A phenylalanine on a β-strand, lying beside a helix, is the landmark of this site on small ubiquitin-related modifier (SUMO). The binder is an antibody Fv. Its structures and binding effects, however plausible, are computed predictions rather than measurements.

Target: NDHINLKVVGQDGSEVQFKIKRHTPLSKLMKAYCEHQGLPMRQITFQFDGQPINETDTPAQLEMEDEDTIDVFQQQTRGVY

Starting binder: VH: EVQLQESGPSLVKPSQTLSLTCSVTGDSHGDVIYSWIRKFPGNKLEYMGYILDDGLEHYHPSLKSRISITRDTSKNQYYLQLNSVTTEDTATYYCARFPFEYWGQGTSVTVSS VL: DIVLTQSPATLSVTPGDSVSLSCRASQSVSNKLHWYQQKSHESPRLLIKYATTLESGIPSRFSGSGSGTDFTLSINSVETEDFGMYFCQQFFGGLITFGGGTKLEIK

Predicted structure:
């Protein structure tokens, strides 16, 4: 089976679980999460194992496993607009 | 003008698979999330799950073992399969576009021998 | 699982009355709560997003308040077209659930 389950955890403690194909760009998950949560994507950073997730990364490329966690942080960027 | 319409059988026997179609017309695109929601007798609503393009899926944990949502982009159609149905799956089934501003009219499904 | 308990189950009012419908969550859902209306023979209609934000096209007599576990939908001066079912829905984490509904009916 080419799908895995990933948990996306927000700073407010919310968790959203997605089932994603291992070769699907994680940008799809990030966009769905932001729409699901009503968050502006440009102000959000997604991290796996403490590293930012790039737009073209896939679960396979980052060697993600079932039930892995992606952390979400809202950027507080002064002077960058 | 997004319009959603559910279709499929109105009667399904226990232990069989319920298969429903959501046909979408209007300006829907692959970046849009379509969900299945059902309403039981007694007016209780249950979110079932959704699909986004490129194989991203989200399912209610209670249905995870027997639900499948798929799509056909060329037909602008989304499909629900619910395996091993029982009489407790009798409900009106809706497709809806997240964040649930647009809903189909619903299709009534009875599970009975 | 997060259970949403709506009260009262049925609320009988006369047009012109102002009413409040309650939705209580079994644990905090932050502001991740929506309200829907479903009239007889119609599909659900989104009223309030994120506990307090009025959906475009919804009359201003509808309002939402609350956060965490206690949420209220208020209708100021009920009109005849407002009778029907009202549902709350939470989407905190991966658990999307609906409340059992409140039926608003004419007295």
């Amino acid at each position: 089976n080419d799908h895995i389950n990933l948990k996306v955890v927000g700073q407010d403690g919310s968790e959203v679980q997605f089932k994603i194909k291992r070769h699907t760009p994680l940008s799809k998950l990030m966009k769905a999460y932001c729409e699901h949560q009503g968050l502006p994507m440009r102000q959000i950073t997604f991290q796996f194992d403490g590293q930012p997730i790039n737009e073209t990364d896939t679960p396979a490329q980052l060697e993600m496993e079932d039930e892995d966690t992606i952390d979400v942080f809202q950027q507080q960027t002064r002077g960058v607009y | 003008e997004v319009q959603l319409q559910e279709s499929g059988p109105s009667l399904v026997k226990p232990s069989q698979t319920l298969s429903l179609t959501c046909s979408v017309t209007g300006d829907s695109h692959g970046d849009v999330i379509y969900s299945w929601i059902r309403k039981f007798p007694g007016n209780k609503l249950e979110y079932m799950g959704y699909i986004l393009d490129d194989g991203l899926e989200h399912y209610h944990p209670s249905l995870k073992s027997r639900i499948s949502i798929t799509r056909d982009t060329s037909k602008n159609q989304y499909y629900l399969q619910l395996n091993s149905v029982t009489t407790e799956d009798t409900a009106t089934y809706y497709c809806a576009r997240f964040p649930f501003e647009y809903w189909g009219q619903g299709t009534s499904v009875t599970v009975s021998s | 699982d997060i259970v949403l308990t709506q009260s009262p189950a049925t609320l009988s009012v006369t047009p012109g009355d102002s009413v409040s419908l309650s939705c209580r969550a079994s644990q905090s859902v932050s502001n991740k709560l929506h309200w829907y209306q479903q009239k007889s023979h119609e599909s659900p209609r989104l009223l309030i997003k994120y506990a307090t934000t009025l959906e475009s096209g919804i009359p201003s007599r509808f309002s939402g308040s609350g956060s965490g576990t206690d949420f209220t939908l208020s209708i100021n001066s009920v009109e005849t077209e407002d009778f029907g079912m009202y549902f709350c829905q939470q989407f905190f984490g991966g658990l999307i659930t609906f409340g059992g509904g409140t039926k608003l009916e004419i007295k």

Numbering runs sequentially along each chain, not by an antibody scheme. H: and L: mark heavy- and light-chain residues, while unprefixed residues, including histidines H3 and H36, belong to the target. The landmark is F18, and the helix carries K28, L29, A32 and H36. Each trial modifies the incumbent, the best design so far.

## Trial 1: Light-chain loops

With L:K32S, L:Y50Q, L:F92S and L:G93Y, one or two in each light-chain CDR, predicted affinity stays about where it was. The first three give up hydrogen bonds to Q37 and G38 and packing on G13, S14 and G38. The new tyrosine packs on D12 and S14 and forms a backbone hydrogen bond with Q37. Losses and gains may cancel, and the incumbent stays.

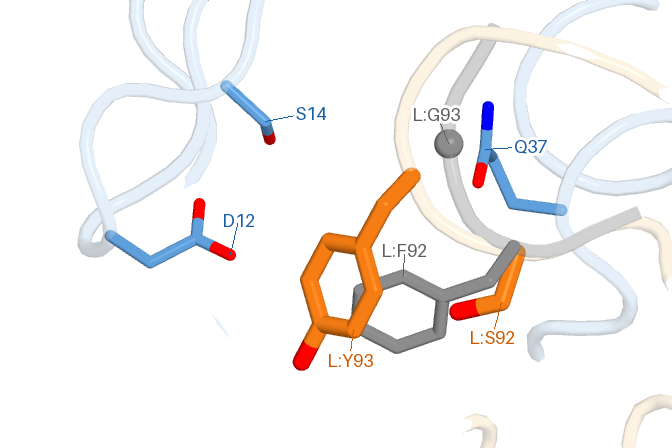
L:G93Y and L:F92S near D12, S14 and Q37, with the old binder overlaid on the new pose, old side chains gray, new ones orange and target residues blue. Only one of the repeated predictions is pictured each time, with dashes for its possible hydrogen bonds; the discussion ignores those that don't recur across predictions.

## Trial 2: H:57

With H:E57D in CDR-H2, predicted binding suffers. The glutamate pairs backbone to backbone with K19 and packs against it. Aspartate keeps the charge but is shorter and generally less suited to strand pairing. That may matter, but the variant cannot be placed reliably and is dropped.

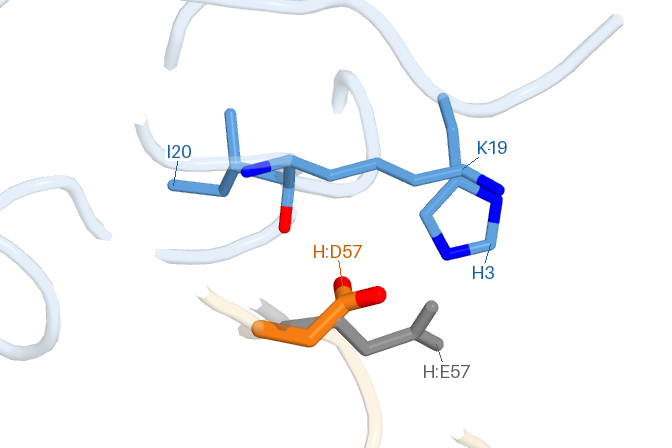
H:E57D near H3, K19 and I20.

## Trial 3: Both chains

Here H:L56E, L:S30Y, L:G93R and L:I96L lower predicted binding. In the incumbent, H:L56 rests on F18, I20 and L29, L:I96 rests on H36, and the other two contribute little contact. A charge in that hydrophobic groove is a plausible cost, but with no dependable pose the changes cannot be judged separately. None is kept.

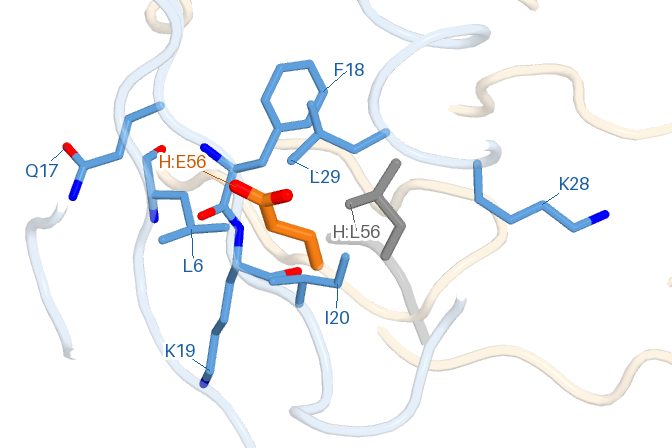
H:L56E overlaid on the earlier pose, near F18, I20 and L29.

## Trial 4: H:57 and L:91

Predicted binding by the H:E57Y, L:F91Y variant surpasses the incumbent's. H:Y57 preserves the pairing with K19 and extends its packing to H3. In CDR-L3, L:Y91 adds Q37 to the old contact with H36. Elsewhere, H:D54 gains a salt bridge to K21, while H:D31 loses its bridge to K28. Broader packing may explain the gain, and both changes are kept.

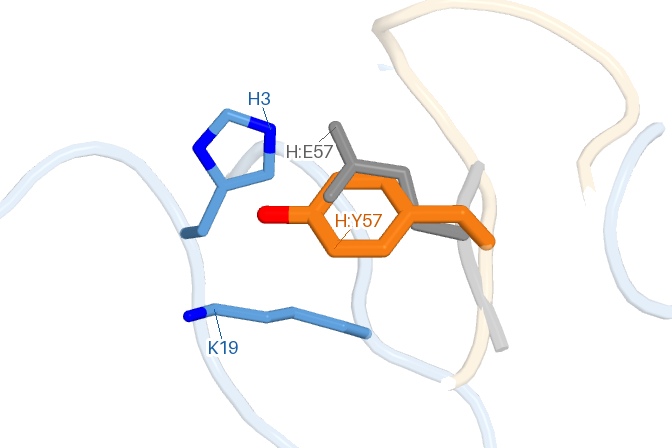
H:E57Y beside H3 and K19.

## Trial 5: H:55

With H:G55S in CDR-H2, predicted affinity rises. Glycine offers only a backbone hydrogen bond with K21. Serine retains it, packs on K21 and T24, and hydrogen-bonds to K28. A small hydroxyl side chain apparently suits this polar rim, and it is carried forward.

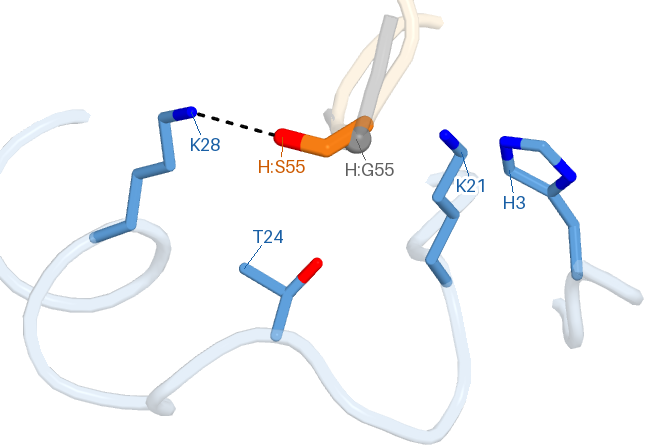
H:G55S among H3, K21, T24 and K28.

## Trial 6: H:98

With H:F98H in CDR-H3, predicted binding improves. Both rings pack on H36, and H:L56 loses a contact with A32, so the contacts do not explain the gain. The histidine joins the incumbent.

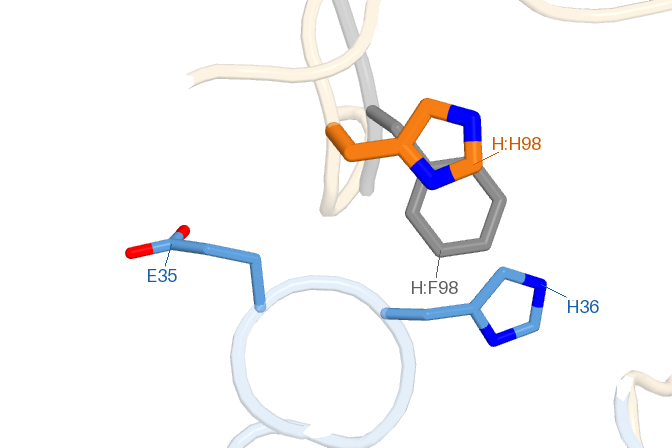
H:F98H beside E35 and H36.

## Trial 7: H:57

Here H:Y57E lowers predicted binding sharply. Glutamate holds K19 as before but no longer packs on H3. The pose shifts, and H:Y50 trades its contacts with Q17 and F18 for a hydrogen bond to H36. In this setting the aromatic ring seems to steady the binder on the strand, and it stays.

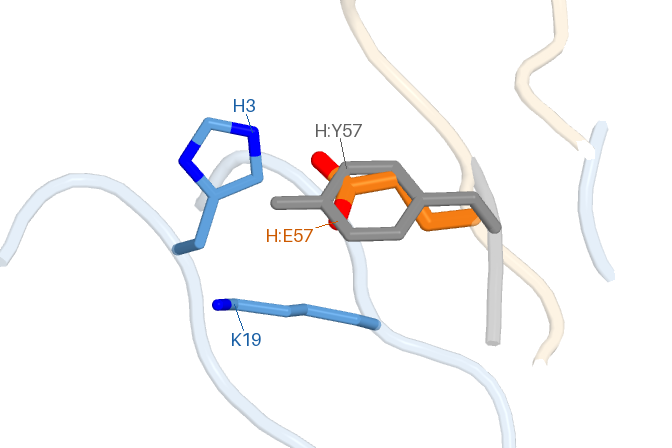
H:Y57E beside H3 and K19.

## Trial 8: L:96

Predicted binding by the L:I96Y variant trails the incumbent's. This CDR-L3 isoleucine only grazes H36, whereas tyrosine packs against it and forms a hydrogen bond. The added contact does not account for the loss, though the bulky ring may be hard to accommodate. Isoleucine remains.

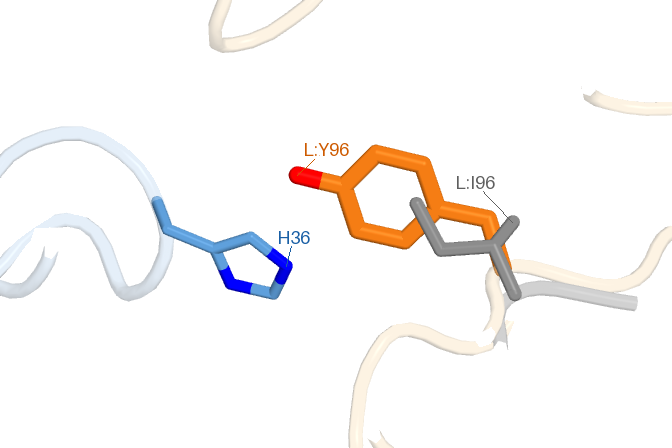
L:I96Y beside H36.

## Trial 9: CDR-H2 and CDR-L3

With H:L56V, H:Y57E, H:H58Y and L:Y91L, predicted affinity rises. The pose shifts, and valine adds A32 to the leucine's contacts with F18, I20, K28 and L29. Where histidine at H:58 bonded to Q17, tyrosine lies across V16, F18 and H36. H:E57 keeps K19 but gives up H3, and L:L91 largely withdraws from H36 and Q37. H:D31 regains its salt bridge to K28, and H:Y50 bonds to H36.

Fuller coverage of the hydrophobic groove is a likely reason, although no single change can claim the credit. All four are kept, including H:Y57E, which was costly alone: a substitution's value depends on its company.

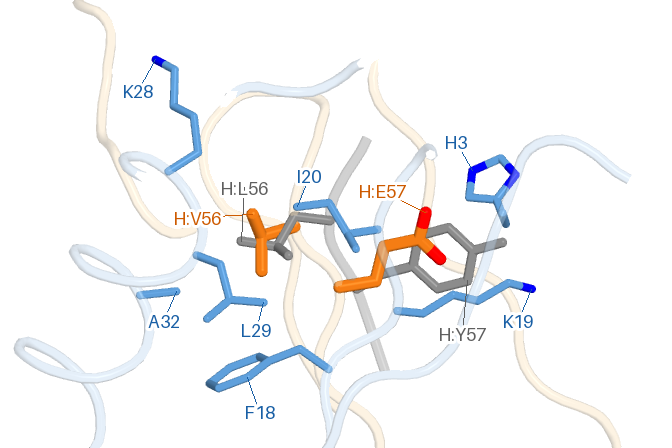
H:L56V and H:Y57E near F18, K19, I20, L29 and A32.

## Trial 10: H:52 and H:58

With H:L52R and H:Y58F in CDR-H2, predicted binding suffers badly. Arginine keeps the leucine's packing on K31 and A32 and adds a salt bridge to E35, while phenylalanine covers the same residues as tyrosine. However, H:D31 loses K28 and K31, and H:Y50 leaves F18. A positive charge near these lysines may be disruptive, or the missing hydroxyl may matter. The pair is discarded.

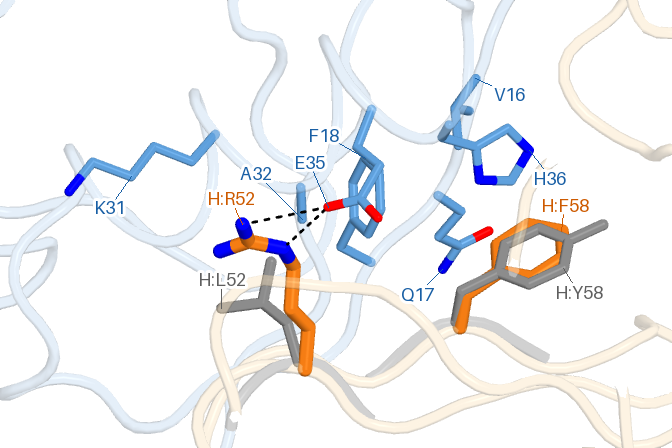
H:Y58F and H:L52R near V16, F18, K31, E35 and H36.

## Trial 11: H:50 and L:93

Here H:Y50L and L:G93D lower predicted binding. The CDR-H2 tyrosine packs on F18 and hydrogen-bonds to H36, whereas leucine only packs on H36. Aspartate in CDR-L3, like the glycine before it, makes just glancing contact. Losing the link between strand and helix may be the cost, and the incumbent stands.

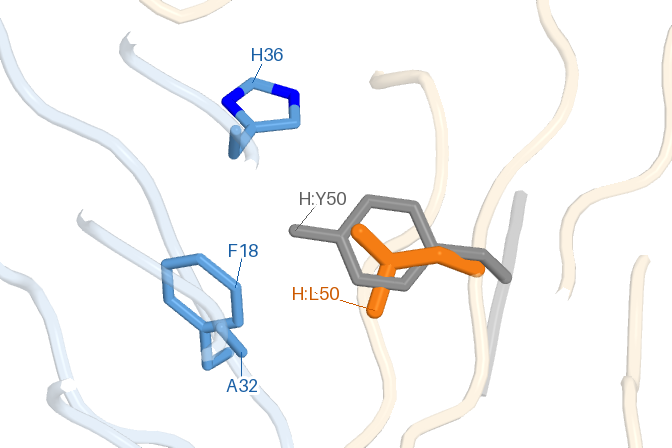
H:Y50L near F18, A32 and H36.

## Trial 12: H:31 and H:58

Predicted binding by the H:D31N, H:Y58P variant falls far below the incumbent's. Neutral asparagine in CDR-H1 forfeits the salt bridge to K28, and proline abandons the tyrosine's packing on V16, F18 and H36. The pose shifts, and H:V56 also loses F18. Either change could remove an important anchor, and neither is kept.

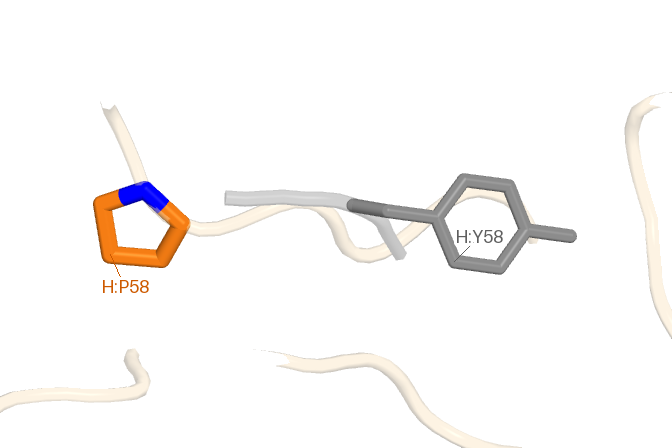
H:Y58P, with the old binder overlaid on the new pose and no target residue close enough to draw.

## Trial 13: Both chains

With H:S55A, L:K32R, L:T52N and L:I96T, predicted affinity falls. Alanine loses the serine's packing on T24, and threonine loses the isoleucine's on H36. In CDR-L1, arginine bonds to the backbones of Q37 and G38, where lysine held only G38. L:52 makes no lasting contact in either form. Lost packing may outweigh the new bond, and the set is dropped.

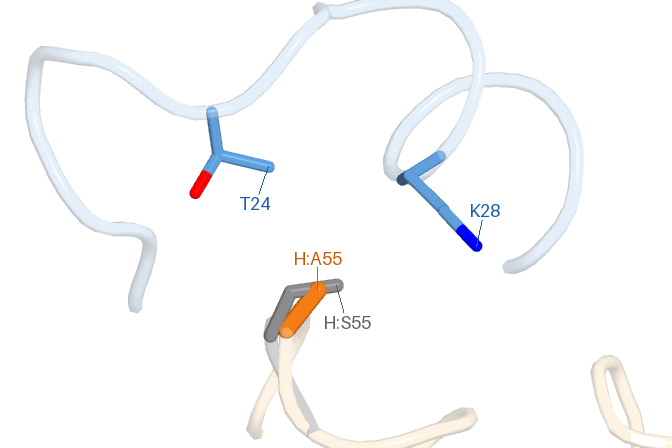
H:S55A near T24 and K28.

## Trial 14: L:96

With L:I96E, predicted binding suffers. Glutamate fails to maintain the packing on H36, and L:K32 stops packing on G38. Taken with the tyrosine result, this suggests a preference for a nonpolar side chain of moderate size. Isoleucine is retained.

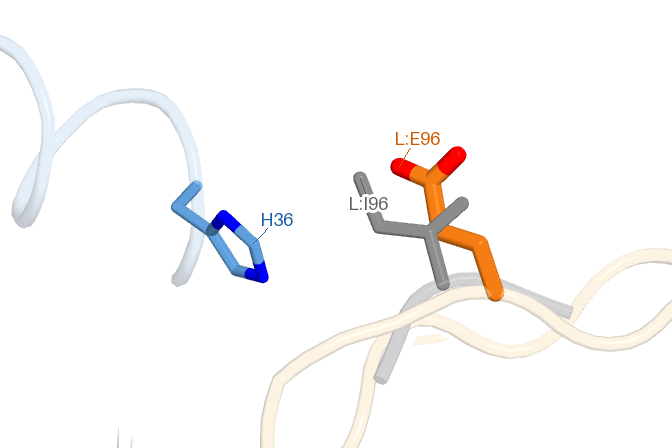
L:I96E near H36.

## Trial 15: H:31 and H:57

Here H:D31Y and H:E57D lower predicted binding greatly. Tyrosine packs on K28 and K31 and bonds to the K28 backbone, but cannot form the salt bridge. Aspartate keeps the backbone pairing with K19 without packing on it, and H:Y50 loses its bond to H36. Lost charge pairing and shorter reach may both contribute, and the incumbent is unchanged.

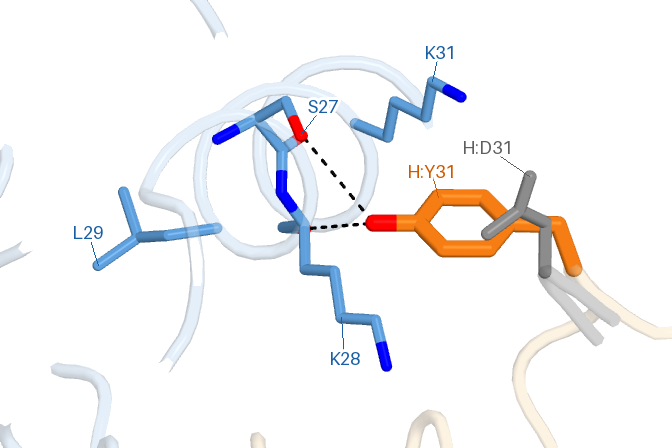
H:D31Y near S27, K28, L29 and K31.

## What the target wants

The best design comes from trial 9 and is predicted to bind far better than the start, with a confidently modelled interface. Its net changes are H:G55S, H:L56V, H:H58Y, H:F98H and L:F91L.

Final binder: VH: EVQLQESGPSLVKPSQTLSLTCSVTGDSHGDVIYSWIRKFPGNKLEYMGYILDDSVEYYHPSLKSRISITRDTSKNQYYLQLNSVTTEDTATYYCARHPFEYWGQGTSVTVSS VL: DIVLTQSPATLSVTPGDSVSLSCRASQSVSNKLHWYQQKSHESPRLLIKYATTLESGIPSRFSGSGSGTDFTLSINSVETEDFGMYFCQQLFGGLITFGGGTKLEIK

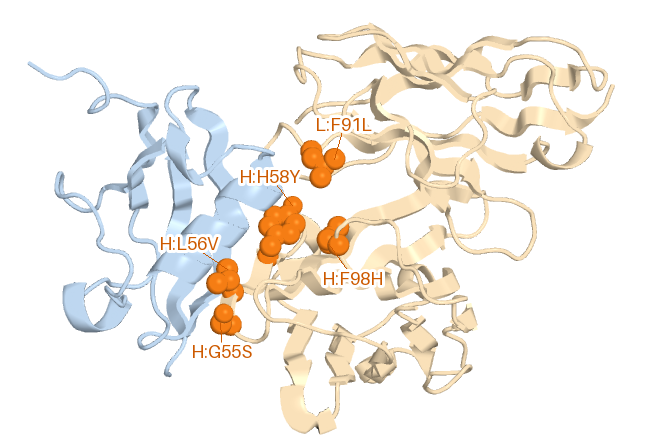
The final complex, with the target pale blue, the binder pale orange and side chains that differ from the start shown as orange spheres.

The predictions favor an interface carried mainly by CDR-H2. A compact hydrophobic residue at H:56 fills the groove by F18, I20 and L29, while tyrosines at H:50 and H:58 link F18 to H36. H:57 pairs with the K19 backbone, and whether tyrosine or glutamate serves better depends on its neighbors. Around this core, the favored residues are serine at H:55, histidine at H:98, isoleucine at L:96, and aspartates at H:31 and H:53 facing K28.

The predictions disfavor aspartate at H:57 and tyrosine or glutamate at L:96. On the weaker evidence of combined changes, they also argue against charge at H:56, arginine at H:52, losing the acid at H:31, and removing either tyrosine ring. An extra hydrogen bond or salt bridge does not by itself ensure better predicted binding.